Designing a minibinder for a Deltaproteobacteria ATP-binding cassette domain-containing protein

The target is an ATP-binding cassette domain-containing protein from a Deltaproteobacteria bacterium.

Target sequence: MIQVRDLAASYSERGSKKIIFEALSFDIASGVPLSVIGPSGCGKTTLLYLLSGLKKPEKGEILFRGEPLNGHRREIALVLQHYGLLPWKTVFQNASLGLRIRGYSKKEAREVVFPILQELGIDHLLDRFPNQLSGGEKQRVAIARALALRPSLLLLDEPFSSLDAFTRENLQTLILSICQQRKLSLVHVTHSIEEAVFLGEKALVMNEGGYELLSINGLSVDERDSKYRKSQLFHQYCNLLREQLKR

Starting binder sequence: MTKQEELDKIFEELVKKYGSGNKKFLKKEKRSYMSLLFLYEVEKDSELYKGIVEYMKNQFENYLKR

This is the structural model for those sequences.
């Protein structure tokens, strides 16, 4: 799916260049969920921008399905922490945004969007505006908008950070189920060890000393449930990631 | 000027005018709307683009006045 080769990135701050990372290399296989974890400021969001095509690397390259990633690709969806919902538009209007811009009629857009809203459990909110929604509901609308364009890769930036524990766990399970059903590759960025272990089969651990790609587990979506969260295996992987973050 | 450069400039002008109060929140909100513009090709609908820019300016002004 994705091949990252010797990727370098930096940003300018008050006339000086601050290096975010150098020579980052890893692969993302189709259907293998990747969690990206590390401390604040280590480059997690910058990596998502690079994978989305919104930011060009200073050195190295990214291949998407064997082709150089030169700018944004329609097959790659990105959902950032602060949703980006248009407050003067309804749930339906937000979710259908990309389809309507691409020339779909309202009827055609509804045929695509309504089943997605059902899948996300928010079809009853179709005519509501963002200020009438909970944080979890806003997140589901942002995800629906991304899914409406039928991506192959879904990139999520701290998608659970503002949610209570039960809403967070429900959304995690729902995202995994949707990605499995749609054969959608998933990359999510988090600072939470538990989220990374629950969602990911692999973890990219980033820190000031570099990065490491770890295998977490190969459990099926059905096996990633409340019993897994309580299991000794889950705790062992959490400890593994915790030790890597300390290095 | 690209649309990203235009929004960056608007954000910087508002921070300069009103100070950097809730800069962290506004920075994240700006990123969300930047992703919207590029990932969904919003610039192809000039009225929608203008509405987003006007909304962002109002949000930035309201947070920065505090």
């Amino acid at each position: 799916m994705i091949q990252v080769r010797d990727l370098a990135a930096s940003y300018s701050e008050r006339g000086s260049k601050k290096i975010i990372f150098e020579a980052l290399s890893f692969d993302i296989a189709s259907g293998v969920p990747l969690s990206v974890i590390g401390p604040s400021g280590c480059g997690k969001t910058t990596l998502l921008y690079l994978l989305s095509g919104l930011k060009k690397p200073e050195k190295g390259e990214i291949l998407f399905r064997g082709e150089p990633l030169n700018g944004h690709r329609r097959e790659i969806a990105l959902v950032l922490q602060h949703y980006g919902l248009l407050p003067w538009k309804t749930v339906f209007q937000n979710a259908s945004l990309g389809l309507r811009i691409r020339g779909y009629s309202k009827k055609e857009a509804r045929e695509v969007v309504f089943p997605i809203l059902q899948e996300l459990g928010i079809d009853h909110l179709l005519d509501r505006f963002p200020n009438q929604l909970s944080g979890g509901e806003k997140q589901r609308v942002a995800i629906a908008r991304a899914l409406a364009l039928r991506p192959s890769l879904l990139l999520l930036d701290e998608p659970f950070s503002s949610l209570d524990a039960f809403t967070r766990e429900n959304l995690q399970t729902l995202i995994l189920s949707i990605c499995q059903q749609r054969k959608l590759s998933l990359v999510h960025v988090t600072h939470s060890i538990e989220e990374a272990v629950f969602l990911g089969e692999k973890a990219l651990v980033m820190n000031e000393g570099g990065y490491e790609l770890l295998s977490i587990n190969g459990l099926s979506v059905d096996e990633r449930d409340s019993k897994y969260r309580k299991s000794q295996l889950f705790h062992q992987y959490c400890n593994l990631l915790r030790e890597q973050l300390k290095r | 000027m690209t649309k990203q450069e235009e929004l960056d400039k608007i954000f910087e002008e508002l921070v300069k005018k009103y100070g950097s109060g809730n800069k962290k929140f506004l920075k994240k909100e700006k990123r969300s709307y930047m992703s919207l513009l590029f990932l969904y090709e919003v610039e192809k609908d000039s009225e929608l683009y203008k509405g987003i820019v006007e909304y962002m300016k109002n949000q930035f002004e309201n947070y920065l006045k505090r």

Every structure and binding outcome here is a computed prediction, and none has been measured.

Problem: Tell me whether the L36I variant gains or loses affinity for the target.

Solution: It gains predicted affinity and becomes the parent, the design that new mutations build on. In the binder's second helix, Leu36 lies against target Leu86 and Leu97, whereas Ile36 meets Leu80 and Gly84. Binder Tyr40 gains a hydrogen bond to target Arg145, and binder Lys44 no longer sits near the like-charged target Arg74. The branched isoleucine may seat the helix better, although binder Val42 loses its packing on target Ile101.

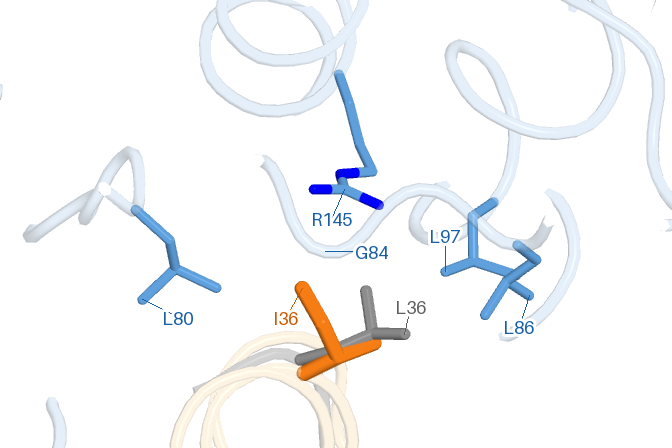
L36I near target Leu80, Gly84, Leu86 and Leu97, with the old side chain gray, the new one orange and target residues blue. Here and below, any dashes link polar atoms that lie close in one sampled model; a bond that most other predictions lack is treated as absent in the text.

Problem: How does S32W affect recognition of the target?

Solution: Predicted recognition suffers, so the parent stays. Ser32, on the same helix, only grazes target Leu80 and His82, while tryptophan presses against Leu80 and Gly84. Binder Ile36 already occupies that surface, so the large ring may crowd it.

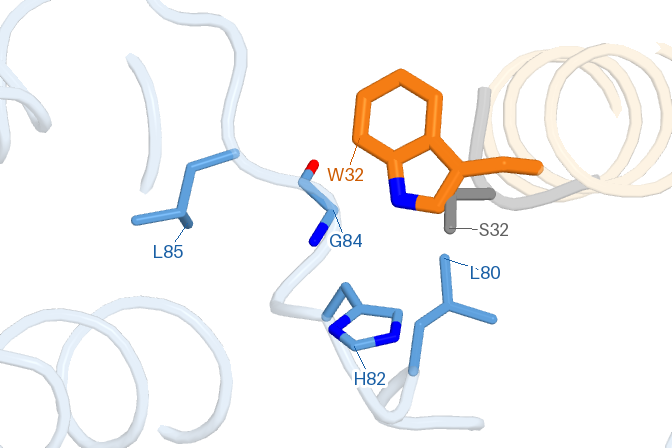
S32W beside target Leu80, His82 and Gly84.

Problem: Would the E41W variant bind better or worse than the parent?

Solution: Far worse, by prediction. Glu41, in the loop after the second helix, forms a salt bridge with target Arg74. Tryptophan cannot supply that charge, which may be the cause, but the variant's placement is too uncertain to interpret.

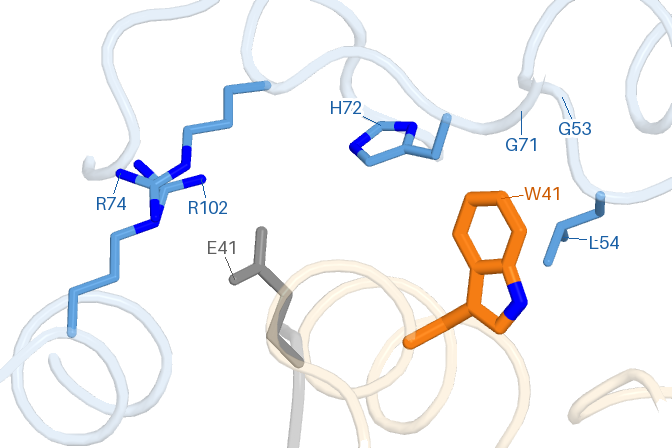
E41W near target His72, Arg74 and Arg102.

Problem: Can the I36Y and Y40W double variant out-bind the parent?

Solution: No, it is predicted to fall far short. In the parent, Ile36 rests on target Leu80 and Gly84, while Tyr40 contacts Leu97, Arg145 and Leu149. Enlarging both may overfill the site, but no reliable complex emerges, and neither mutation can be blamed alone.

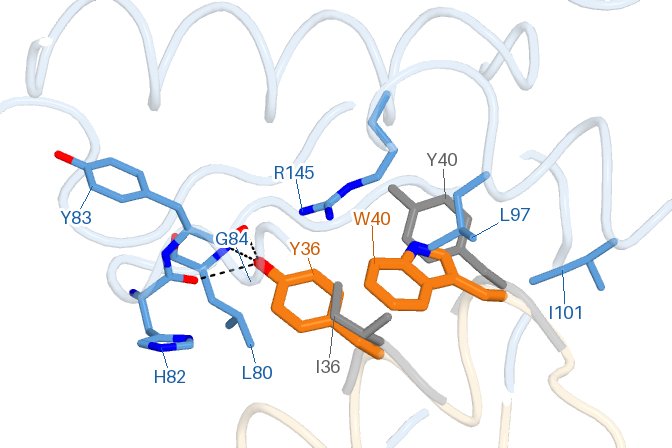
I36Y and Y40W with target Leu80, Gly84, Leu97 and Arg145.

Problem: Does L39M gain or lose affinity?

Solution: Neither; predicted affinity is about the same, and Leu39 stays. Methionine keeps leucine's contacts with target His72 and Leu78, gives up Leu54, and hydrogen-bonds to His72 through its backbone. Binder Phe25 and Glu29 pick up target His82, but the hydrogen bonds from binder Ser35 to target Tyr49 and binder Tyr40 to target Arg145 disappear. The gains and losses seem to cancel.

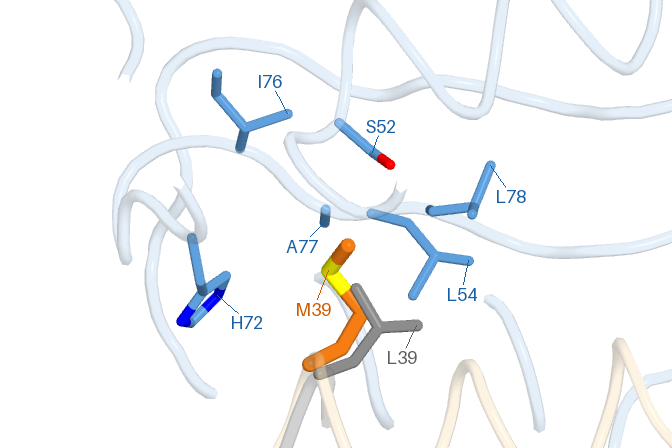
L39M among target Leu54, His72 and Leu78.

Problem: Could you help me understand how L39K and Y40H together affect recognition?

Solution: Predicted recognition suffers badly. Two neighbors that pack on the target's leucines become more polar, and histidine is too short to reproduce Tyr40's reach. The model cannot place this variant with confidence, and the pair does not reveal which mutation is responsible.

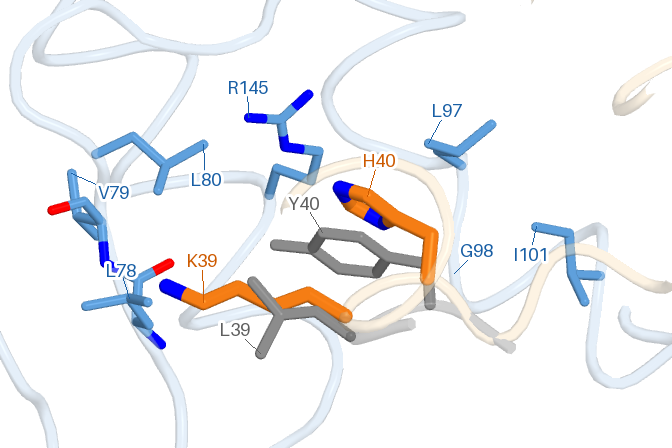
L39K and Y40H, laid onto the parent's pose, near target Leu78, Leu97 and Arg145.

Problem: Would V42F with G51A bind better or worse than the parent?

Solution: Much worse, the model predicts. Binder loop residue Val42 only brushes target Ile101, and Gly51, in the third helix, only brushes target Trp88. Both mutations add bulk, but with no trustworthy complex, the contacts cannot explain the drop.

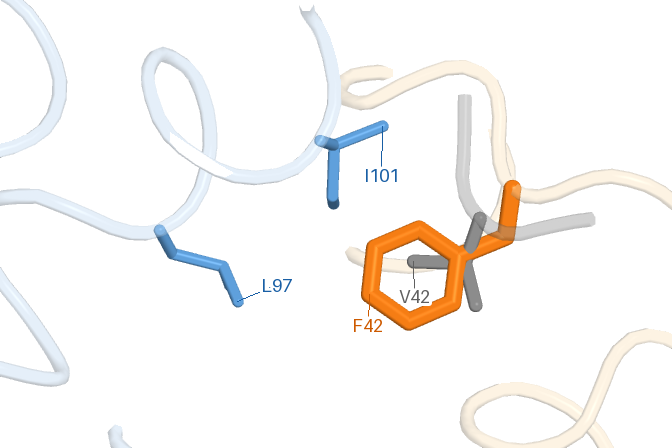
V42F near target Leu97 and Ile101.

Problem: Can the R31Y variant out-bind the parent?

Solution: Yes, it is predicted to, and it becomes the parent. Arg31, in the second helix, touches only target Tyr49, while tyrosine also reaches Leu54 and Lys55. Its ring probably covers this patch better and avoids placing a positive charge near Lys55. The gain comes even though binder Ser35 and Ile36 let go of target Leu80, and Ser35 loses its bond to target Tyr49.

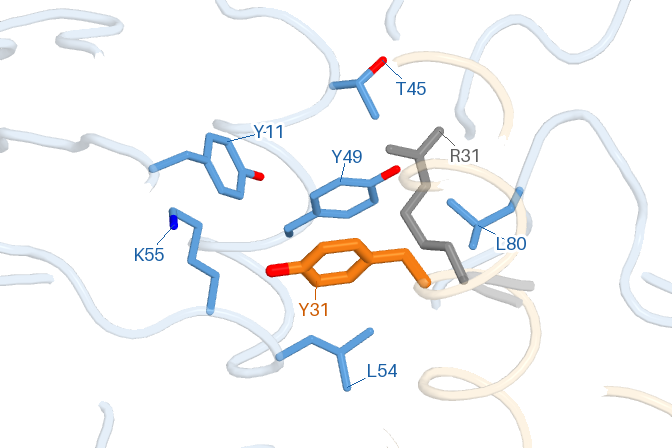
R31Y with target Tyr49, Leu54 and Lys55.

Problem: Tell me whether combining L39K and G51A gains or loses affinity.

Solution: The pair gains predicted affinity, and both are carried forward. Binder Lys39 gives up target Leu78 but still lies along Leu54 and His72, and it hydrogen-bonds to His72 and the backbones of Ser52, Arg73 and Ile76. Backbone carbonyls are natural partners for lysine's ammonium group. Binder Ala51 now packs against target Trp88, so the credit cannot be divided. Both mutations appeared in earlier losing pairs, which suggests that their partners, or the earlier parent, were the trouble.

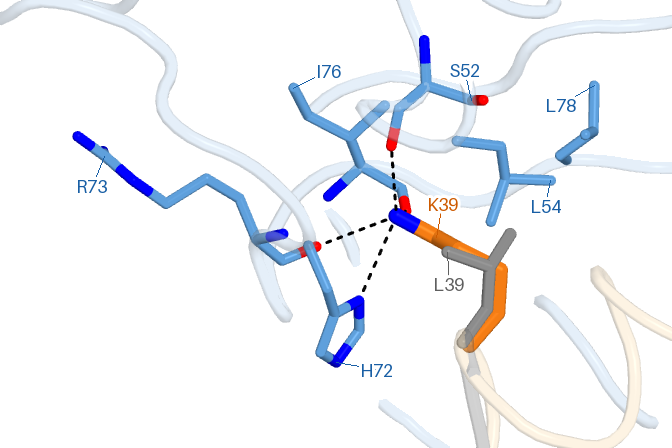
L39K with target Ser52, His72, Arg73 and Ile76.

Problem: What do F25Y and E43P together do to recognition?

Solution: Recognition is predicted to suffer, and the parent stays. Binder position 25 has no lasting target contact with either ring. Pro43 skims target Ile101, which Glu43 does not, and binder Val42 settles on it too. These contacts do not explain the loss, though proline might constrain the loop unfavorably.

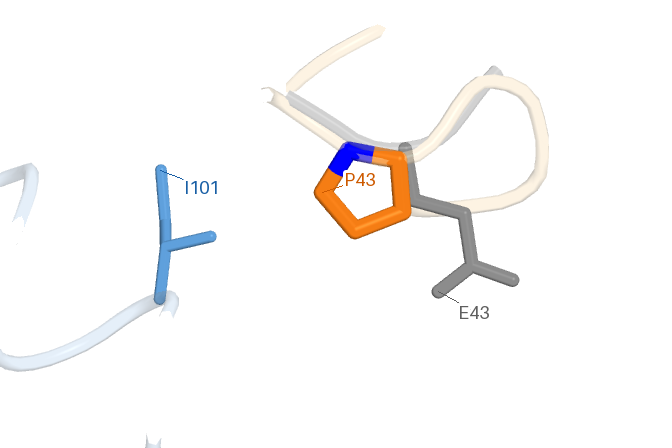
E43P near target Ile101.

Problem: Would K23R bind better or worse than the parent?

Solution: Neither; it is expected to bind about equally, so Lys23 stays. This lysine, early in the second helix, sits near the like-charged target Arg14, while arginine grazes Glu13. The mutation keeps the positive charge and apparently adds no firm interaction.

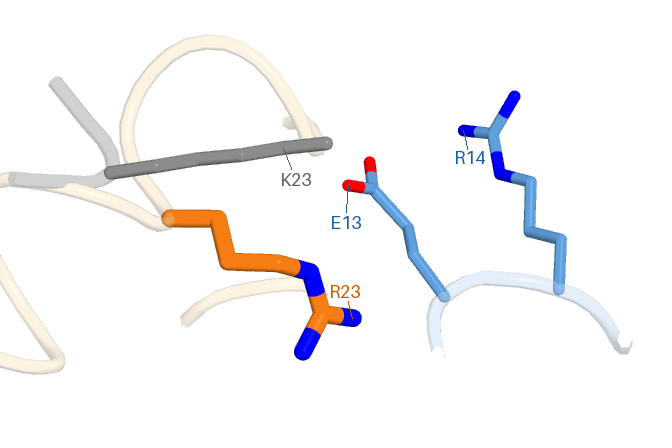
K23R beside target Glu13 and Arg14.

Problem: Can a variant with Y31R and K39L out-bind the parent?

Solution: No, it falls short in the prediction. Restoring these starting residues costs position 31 its contacts with target Leu54 and Lys55, and position 39 its hydrogen bonds. Binder Glu41 also loses target His72. Regained contacts with target Tyr49, Leu78 and Leu80 apparently do not compensate. This supports Tyr31 and Lys39 as a pair, without separating them.

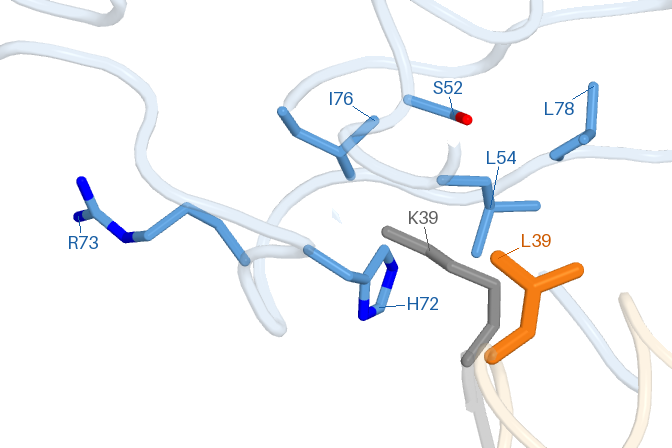
K39L with target Ser52, Leu54, His72 and Leu78.

Problem: Does the Y40Q variant gain or lose affinity?

Solution: It loses a great deal of predicted affinity. Binder Tyr40 nestles among target Leu97, Gly98, Arg145 and Leu149 and hydrogen-bonds to Arg145. Glutamine bonds to the Gly98 backbone instead and misses Leu149. The binder shifts, and its Ala51 leaves target Trp88. Tyrosine's particular shape and hydroxyl seem to matter, consistent with the poor results for the pairs containing histidine or tryptophan here.

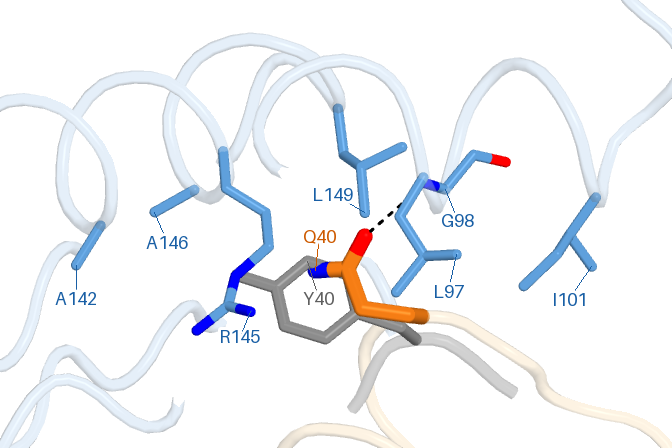
Y40Q among target Leu97, Gly98, Arg145 and Leu149.

Problem: I wonder how N22A with F25Y affects recognition.

Solution: Predicted recognition looks essentially the same, and the parent stays. Neither binder position holds on to the target before or after. Since F25Y is tolerated here, E43P is the likelier cause of the earlier loss, although it is never tested alone.

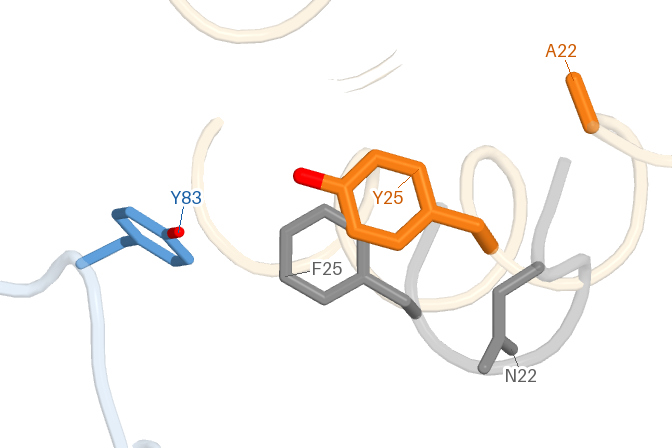
N22A and F25Y, shown with target Tyr83.

Problem: Would K39R bind better or worse than the parent?

Solution: Worse, by prediction, so Lys39 stays. Arginine abandons lysine's partners, bonding instead to the backbones of target Arg74 and Ala146 and lying against Arg74, Ala77 and Leu149. Binder Glu41 loses both target His72 and its salt bridge to Arg74. Despite new contacts from binder Phe38 and Tyr40, charge alone seems insufficient: the broader guanidinium group may not fit where lysine's compact tip does.

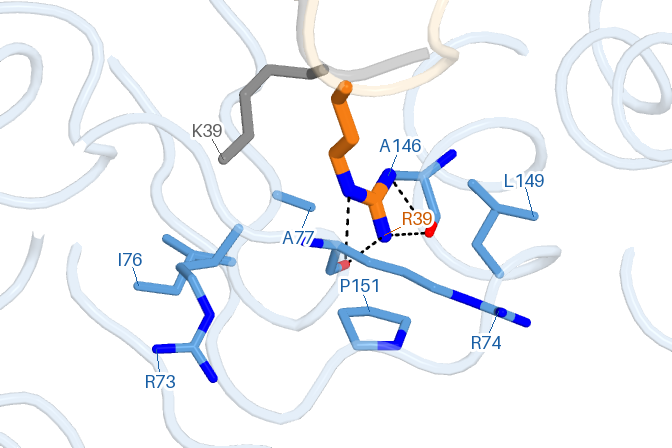
K39R near target Arg74, Ala77, Ala146 and Leu149.

The best design carries R31Y, L36I, L39K and G51A, and is predicted to bind far better than the starting binder, with a confidently modelled interface.

Final binder sequence: MTKQEELDKIFEELVKKYGSGNKKFLKKEKYSYMSILFKYEVEKDSELYKAIVEYMKNQFENYLKR

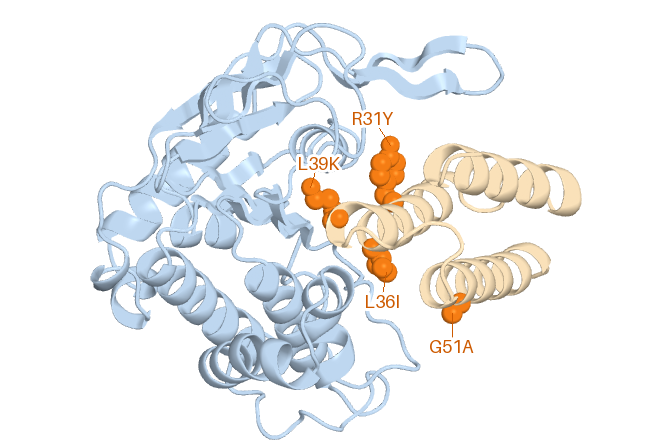
The final complex, with the target pale blue, the binder pale orange and the side chains that differ from the start as orange spheres.

The predictions favor a binder whose second helix carries most of the interface. That means an aromatic ring at 31 across target Tyr49, Leu54 and Lys55, isoleucine at 36 against target Gly84, lysine at 39 reaching the target backbone, and tyrosine at 40 between target Leu97, Arg145 and Leu149. In the following loop, they favor keeping acidic Glu41 opposite target Arg74. The third helix adds nonpolar packing, with binder Ala51, Ile52 and Tyr55 around target Trp88, though none of these is tested alone.

The predictions disfavor tryptophan at 32 or 41, arginine at 39 and glutamine at 40. Evidence from paired mutations also suggests caution with larger rings at 36 and 40, histidine at 40, phenylalanine at 42 and proline at 43.